# Single edits to a nanobody against a Mesonia STAS/SEC14 domain-containing protein

The target is a STAS/SEC14 domain-containing protein from Mesonia.

Target sequence: MKHQLYFGNFYFFDNFIVAEMHKGVFFDWKKATIVIELAEAFYGENSIPHYISNRKNKYFVNPADWTNFFQLGYKIKSYIVIHKTKSSLFNFKFEKMFFKGKTLQFYNLHNAVTWINSFELQE

Starting nanobody, numbered sequentially rather than by an antibody scheme: EVQLVESGGGLVQPGGSLTLSCAASGFTFSDYIMAWYRQAPGKKRELVAYILRSGNARYMKSVKGRFTISRDNAKNSVYLQMNSLRAEDTAVYYCAAYSILNSDEYWGQGTLVTVSS

Backbone model:
Amino acid sequence: MKHQLYFGNFYFFDNFIVAEMHKGVFFDWKKATIVIELAEAFYGENSIPHYISNRKNKYFVNPADWTNFFQLGYKIKSYIVIHKTKSSLFNFKFEKMFFKGKTLQFYNLHNAVTWINSFELQE
Amino acid sequence: EVQLVESGGGLVQPGGSLTLSCAASGFTFSDYIMAWYRQAPGKKRELVAYILRSGNARYMKSVKGRFTISRDNAKNSVYLQMNSLRAEDTAVYYCAAYSILNSDEYWGQGTLVTVSS
């Protein structure tokens, strides 16, 4: 299922979300709550997806917003970044400081999805 | 014209209870995520709780178990039931509305809650 939001495109699959931000977006807590609402509607209360940040465009994030995410009781199975530049990797390093859980990085979406499928088969 | 008007603030003893209300107009209330924030003197405004369009609510750790957010789409209103109040809950409380369609966000003028022994 695809959602075209004013700040990006979000694709909801059975076990994972793919997020693709528009160029220059500041992904703040307000935008995050919109994505959380859509995720809760799609997965329900008991299903916890993986989250793939497919960084096709440069965008900005406040890494400290992960603190709000966890304080509010939200979870994701893994936080996965698809990146082709050092700048997107640099931002991910800062997010890792606040994120509590499994983090991964890949150069392309296919490899991330393959990893997720292998992970879910072991359950 | 969009308006959010908070009410129900006041002076209350520690351990007491208070209900805040926020009446909304000028937008389709059921399409918005609603939230309560607070700002104590000399401090940054902080999130307290929010409620999704579905009615699902989330609370910051400092208030979970003591505060309850609810919404009544028929009355275009959001509420904050505050129980077991503490001195550190003293703040101006703000109602906020977030559009899911665009960058619009709306804020009320605030209502003061004072918890004092």
């Amino acid at each position: 299922m695809k959602h075209q939001l004013y700040f990006g495109n979000f694709y909801f699959f059975d076990n994972f979300i793919v997020a693709e931000m528009h160029k220059g977006v500041f992904f703040d807590w307000k935008k995050a709550t919109i994505v959380i609402e859509l995720a809760e509607a799609f997965y329900g209360e008991n299903s916890i997806p993986h989250y793939i940040s497919n960084r096709k465009n440069k965008y900005f994030v406040n890494p400290a917003d992960w603190t709000n995410f966890f304080q509010l009781g939200y979870k994701i199975k893994s936080y996965i970044v698809i990146h082709k530049t050092k700048s997107s990797l640099f931002n991910f390093k800062f997010e890792k400081m606040f994120f509590k859980g499994k983090t991964l990085q890949f150069y392309n979406l296919h490899n991330a999805v393959t990893w997720i499928n292998s992970f879910e088969l072991q359950e | 014209e969009v308006q959010l008007v908070e009410s129900g603030g006041g002076l209350v003893q520690p351990g007491g209870s208070l209900t805040l209300s926020c009446a909304a107009s000028g937008f389709t209330f059921s399409d918005y995520i609603m939230a309560w924030y607070r700002q104590a003197p000399g401090k940054k405004r902080e999130l307290v709780a929010y409620i999704l369009r579905s009615g699902n609510a989330r609370y910051m750790k400092s208030v979970k178990g003591r505060f309850t957010i609810s919404r009544d789409n028929a009355k275009n209103s959001v509420y904050l039931q505050m129980n077991s109040l503490r001195a550190e809950d003293t703040a101006v409380y703000y109602c906020a509305a977030y559009s899911i369609l665009n960058s619009d966000e709306y804020w009320g003028q605030g209502t003061l809650v004072t918890v004092s022994s």

All complexes described here are computed models, and the binding outcomes drawn from them are predictions rather than measurements.

## Asp104 to Gly

Changing the binder's Asp104 to Gly, in CDR3, leaves predicted binding about the same. Asp104 hydrogen-bonds to target Lys30 through its backbone, and glycine does likewise, so the carboxylate seems to add little. The starting design remains the parent sequence, the one on which edits are made.

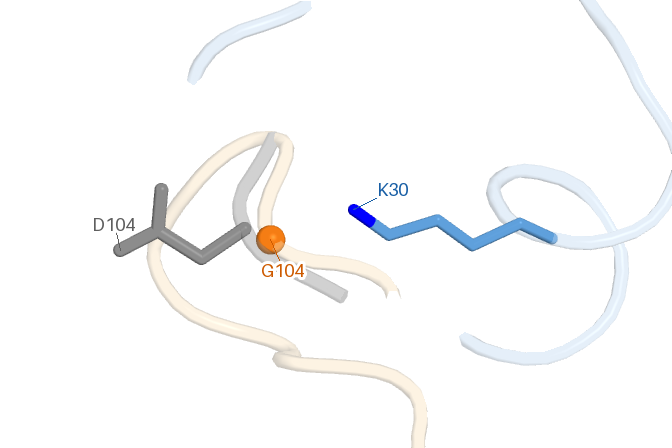
Asp104 to Gly beside target Lys30, with the old side chain in gray, the new one in orange and the target's residues in blue. Here and below, any dashes link polar atoms that lie close in one sampled model; a bond that most other predictions lack is treated as absent in the text.

## Ile33 to Gln

In CDR1, Ile33 to Gln is predicted to diminish binding and is not kept. The isoleucine rests against Ile34 and Glu37 on a target helix. The variant cannot be placed reliably on the target, so its contacts are unknown, but a polar amide is plausibly a poor partner for the hydrocarbon of Ile34.

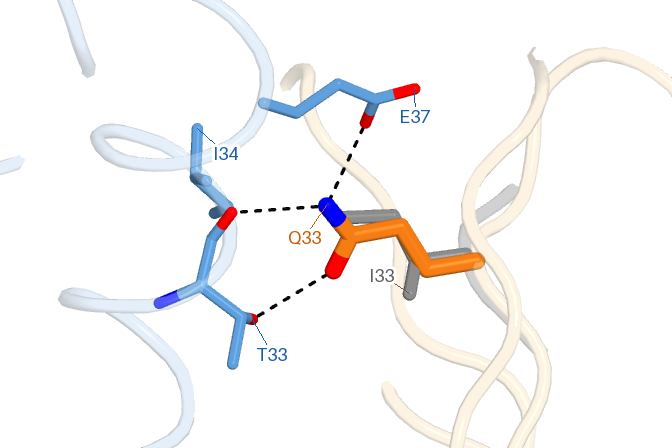
Ile33 to Gln, with target Thr33, Ile34 and Glu37.

## Arg58 to Trp

The CDR2 variant Arg58 to Trp is predicted to bind more weakly, so arginine stays. In the parent sequence it forms a salt bridge with target Glu40 while lying against Leu72 and Tyr74. Tryptophan offers a broad nonpolar face but no positive charge. That may explain the loss, although the modelled complex is too uncertain to confirm it.

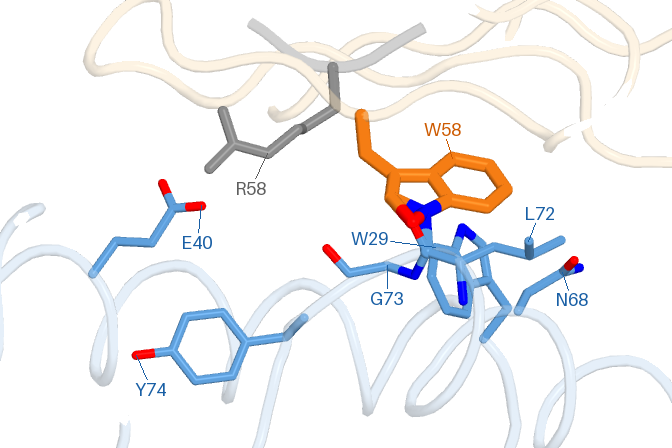
Arg58 to Trp among target residues including Glu40, Leu72 and Tyr74.

## Arg53 to Lys

Arg53 to Lys, also in CDR2, gives a predicted loss and is set aside. The arginine engages target Glu37 through packing, a salt bridge and a backbone hydrogen bond. No dependable arrangement emerges for lysine. Since the edit preserves the charge, the reach or flat shape of the guanidinium group probably matters too.

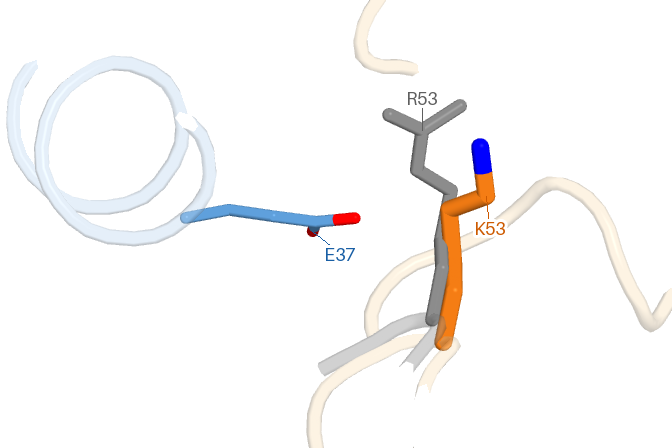
Arg53 to Lys next to target Glu37.

## Ser103 to Phe

Replacing Ser103 with Phe in CDR3 brings a large predicted loss, and the parent sequence is unchanged. Serine sits against target Tyr6 and makes a backbone hydrogen bond to Lys30. The variant has no trustworthy docked position. One reasonable inference is that a phenyl ring is too bulky where the loop runs this close to the target.

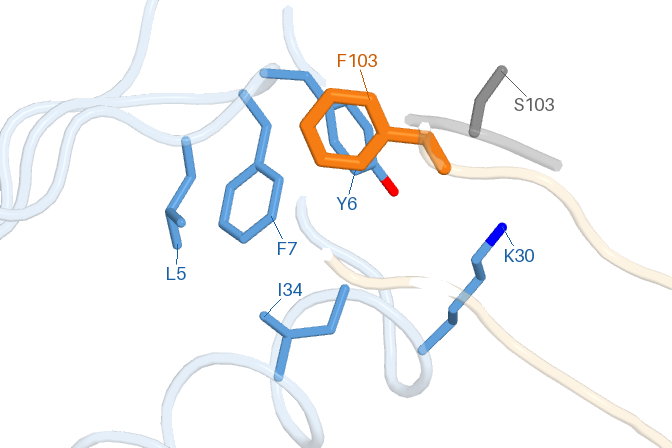
Ser103 to Phe, laid onto the parent sequence's pose, with target Leu5, Tyr6, Phe7, Lys30 and Ile34.

## Tyr50 to Trp

Tyr50 to Trp, in CDR2, is predicted to weaken binding and is dropped. The tyrosine nestles against target Thr33, Leu72 and Tyr74, and hydrogen-bonds to Tyr74. Modelling leaves the tryptophan's contacts unresolved, but a larger ring without the hydroxyl seems unlikely to reproduce that combination of shape and polarity.

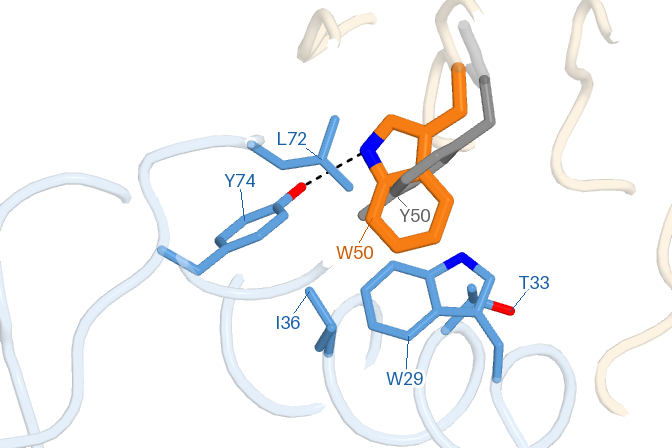
Tyr50 to Trp amid target Trp29, Thr33, Ile36, Leu72 and Tyr74.

## Ile100 to Thr

In CDR3, Ile100 to Thr is predicted to boost binding. Threonine is also beta-branched, though smaller and more polar, and it keeps the contact with target Ile34. Further along the loop, binder Glu105 gains a salt bridge to target Lys30, while Ser103 and Asp104 give up their backbone hydrogen bonds to that lysine. The loop may settle more favorably, but the gain cannot be assigned to any particular contact. This variant becomes the parent sequence.

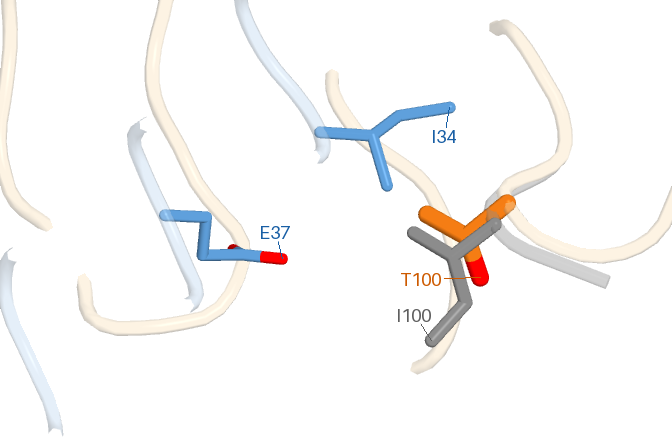
Ile100 to Thr, with target Ile34 and Glu37.

## Asn102 to Gly

With Asn102 changed to Gly, the nanobody is predicted to bind more weakly, so asparagine is retained. This CDR3 residue makes a backbone hydrogen bond to target Tyr6, whereas glycine only grazes the tyrosine. The asparagine side chain may help shape the loop in a way that flexible glycine cannot.

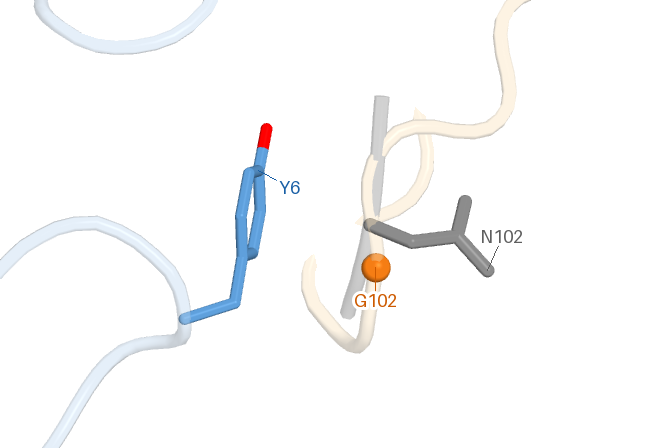
Asn102 to Gly near target Tyr6.

## Leu101 to Trp

Leu101 to Trp makes no appreciable difference to predicted binding and is not carried forward. Either side chain merely brushes target Tyr6. This part of CDR3 appears to lie at the rim of the interface, where extra bulk finds little to engage.

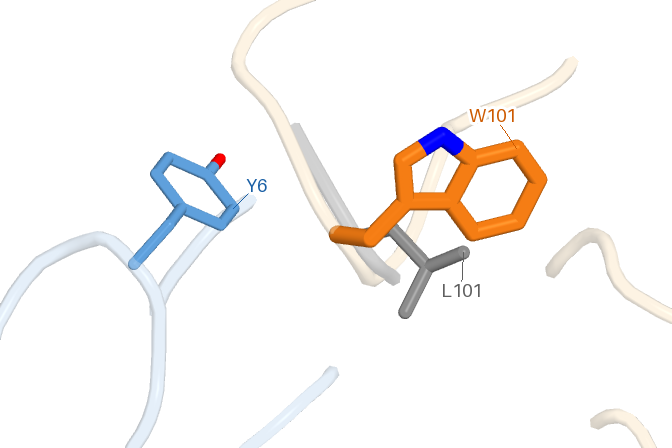
Leu101 to Trp alongside target Tyr6.

## Tyr98 to Leu

Predicted binding holds steady when Tyr98, in CDR3, becomes Leu. In the parent sequence the tyrosine leans on target Trp29 and Lys30, while leucine reaches only Lys30. A medium-sized hydrophobic group apparently does about as well as the phenol, perhaps by covering the lysine's aliphatic stem. The edit is not adopted.

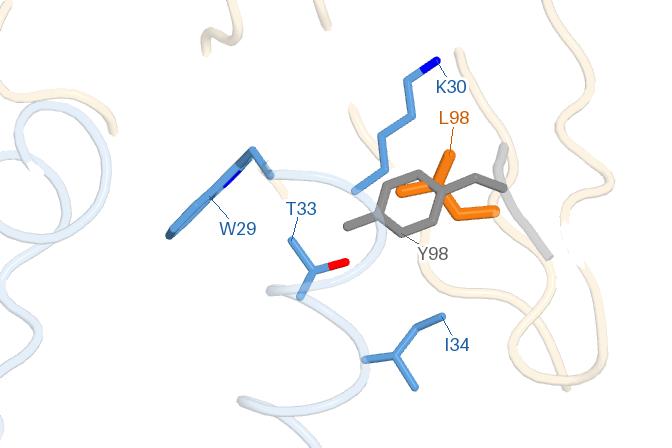
Tyr98 to Leu, with target Trp29, Lys30, Thr33 and Ile34.

## Asn102 to Met

Asn102 to Met produces a predicted loss and is discarded. As with glycine, the backbone hydrogen bond to target Tyr6 gives way to a marginal contact. Binder Ser103 regains its backbone hydrogen bond to target Lys30, evidently without compensating. A long nonpolar side chain seems unable to stand in for the compact, polar asparagine.

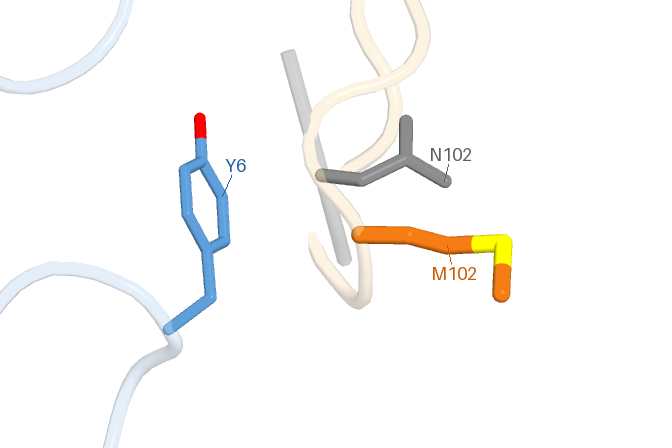
Asn102 to Met beside target Tyr6.

## Tyr98 to Trp

The Tyr98 to Trp variant is predicted to bind more tightly. Where tyrosine lies against target Trp29 and Lys30, tryptophan lies against Lys30 and Thr33 and adds a hydrogen bond to Thr33. The indole probably suits this helix because it joins a wide packing surface to a well-placed donor, which leucine lacks. Trp98 joins Thr100 in the parent sequence.

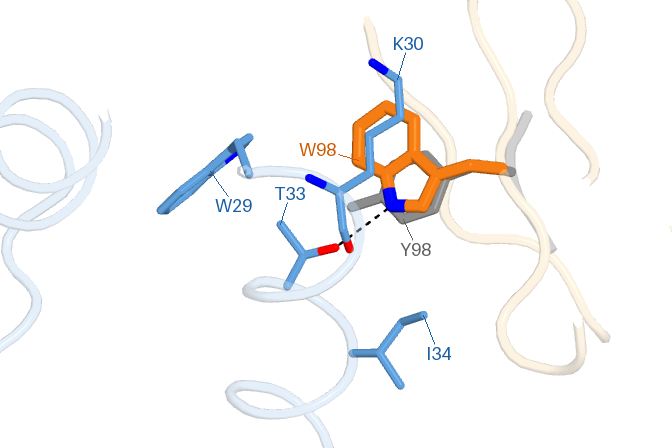
Tyr98 to Trp among target Trp29, Lys30, Thr33 and Ile34.

## Trp98 to Glu

Trp98 to Glu is predicted to diminish binding sharply, so tryptophan stays. Glutamate still touches target Lys30 and hydrogen-bonds to Thr33, which suggests that such a bond is insufficient without nonpolar bulk. Partly burying a carboxylate may also be costly.

The changes spread across the interface. Binder Glu105 loses its packing and salt bridge with target Lys30, and binder Asn56 loses its hydrogen bond to target Glu40. New backbone hydrogen bonds from binder Asn102 and Ser103 to Lys30, and contact between binder Ile33 and target Glu37, do not make up the difference.

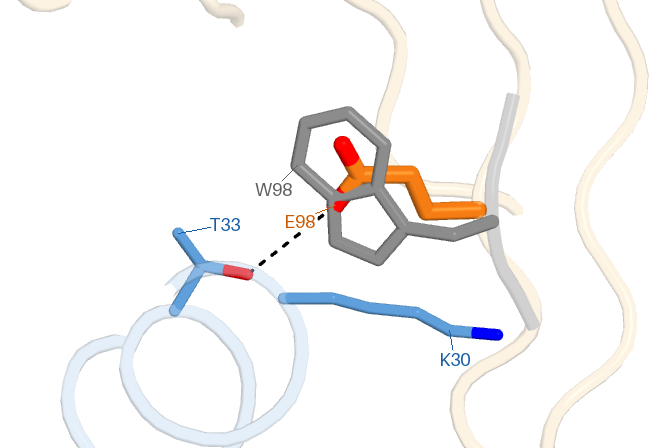
Trp98 to Glu, with target Lys30 and Thr33.

## Ser103 to Gly

Ser103 to Gly is predicted to be roughly neutral, and the parent sequence keeps serine. Here serine only skims target Tyr6, as does glycine. Taken with the phenylalanine variant, this suggests that smallness matters more than the hydroxyl. Binder Asn102 also loses its backbone hydrogen bond to Tyr6 at no evident cost, so that bond alone is unlikely to explain the preference for asparagine.

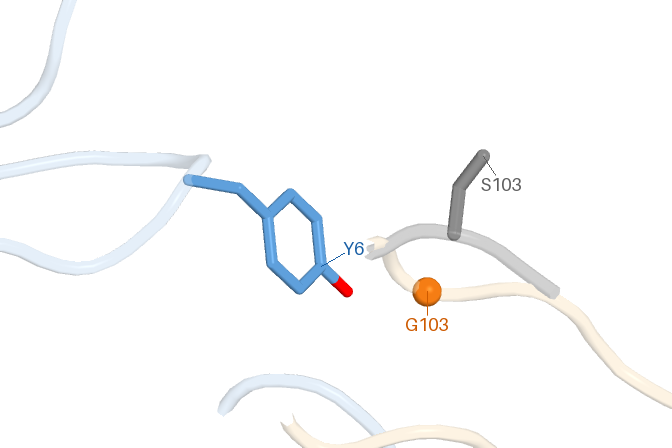
Ser103 to Gly near target Tyr6.

## Glu105 to Tyr

Exchanging Glu105 for Tyr in CDR3 leaves predicted binding essentially level, and the edit is not kept. Tyrosine preserves the packing against target Lys30 but cannot form the salt bridge. Either the charge pair contributes little or the ring offsets its loss, which is a reason for caution in crediting the Thr100 gain to that bridge.

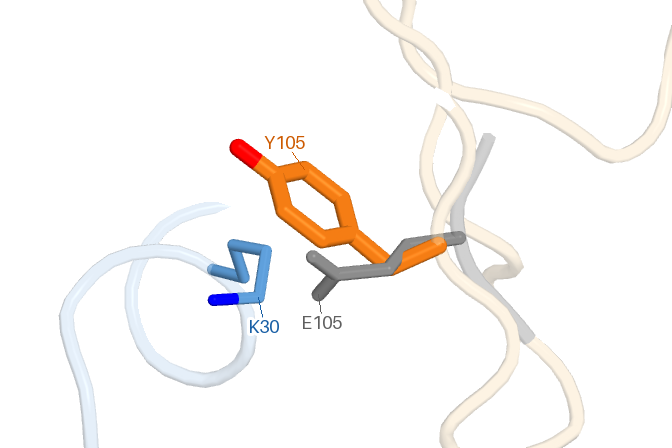
Glu105 to Tyr next to target Lys30.

## Leu52 to Asn

In CDR2, Leu52 to Asn yields a predicted gain. Leucine simply rests on target Glu37, whereas asparagine holds that contact and adds a hydrogen bond to Glu40. An amide of similar size that can donate to a carboxylate is likely a better match for this acidic stretch of helix. Asn52 is carried into the parent sequence.

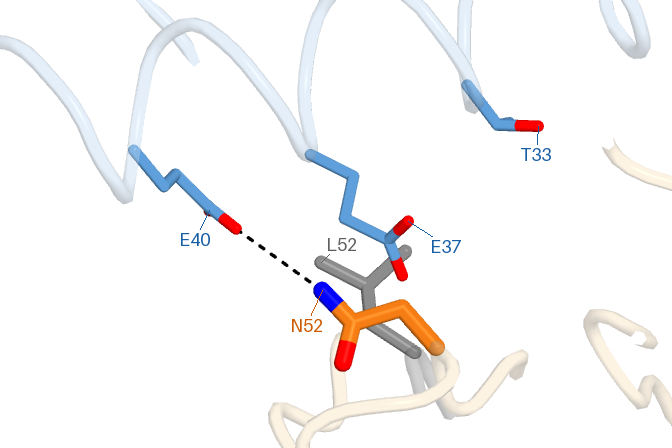
Leu52 to Asn, with target Thr33, Glu37 and Glu40.

## Asn102 to Trp

Asn102 to Trp is predicted to diminish binding and is not retained. The backbone hydrogen bond to target Tyr6 survives, and binder Ser103 now presses against that tyrosine. Over in CDR2, however, Asn52 and Asn56 lose their hydrogen bonds to target Glu40. The bulky ring may shift how the nanobody sits, though no single lost contact explains all the replacements of Asn102.

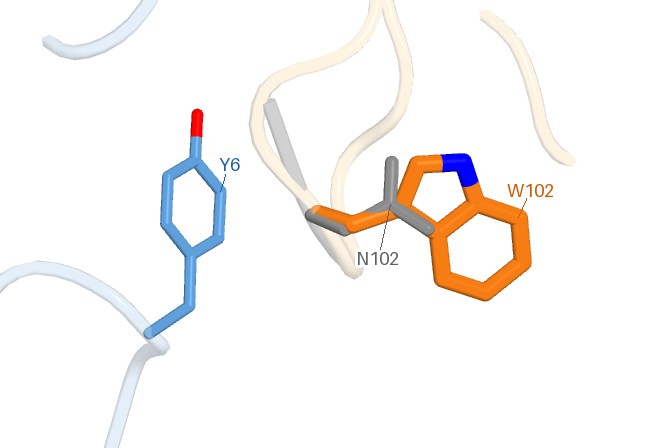
Asn102 to Trp beside target Tyr6.

## Leu52 to Asn, Tyr98 to Trp and Ile100 to Thr together

The best design of the series carries these three edits. It is predicted to bind far more tightly than the starting nanobody, and its interface is modelled with confidence.

Final sequence: EVQLVESGGGLVQPGGSLTLSCAASGFTFSDYIMAWYRQAPGKKRELVAYINRSGNARYMKSVKGRFTISRDNAKNSVYLQMNSLRAEDTAVYYCAAWSTLNSDEYWGQGTLVTVSS

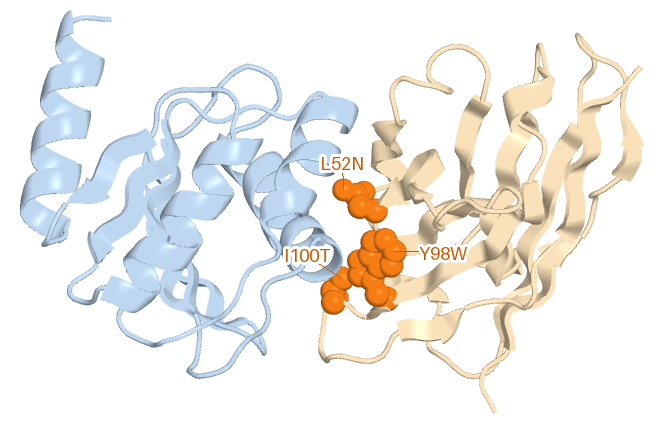
The whole final complex, with the target in pale blue, the binder in pale orange and the side chains that differ from the start as orange spheres.

Opposite the target's acidic Glu37 and Glu40, the predictions favor positive charge and hydrogen-bond donors in CDR2: arginine at 53 and 58, and asparagine at 52, supported by the unvaried Asn56. Against target Leu72 and Tyr74 they favor Tyr50, which supplies both a ring and a hydroxyl. Framework Leu47 and Met60, also unvaried, help cover Leu72.

Along target Lys30, Thr33 and Ile34, the preferred binder residues are a hydrophobic isoleucine at 33, a compact threonine at 100 and a tryptophan at 98 that both packs and hydrogen-bonds. Near target Tyr6, the models favor asparagine at 102 and a small residue at 103. Binder positions 101, 104 and 105 tolerate the replacements tried.

Above all, the predictions argue against a carboxylate at binder position 98 and a bulky ring at 103. They also disfavor glutamine at 33, tryptophan at 50 or 58, lysine at 53, and glycine, methionine or tryptophan at 102.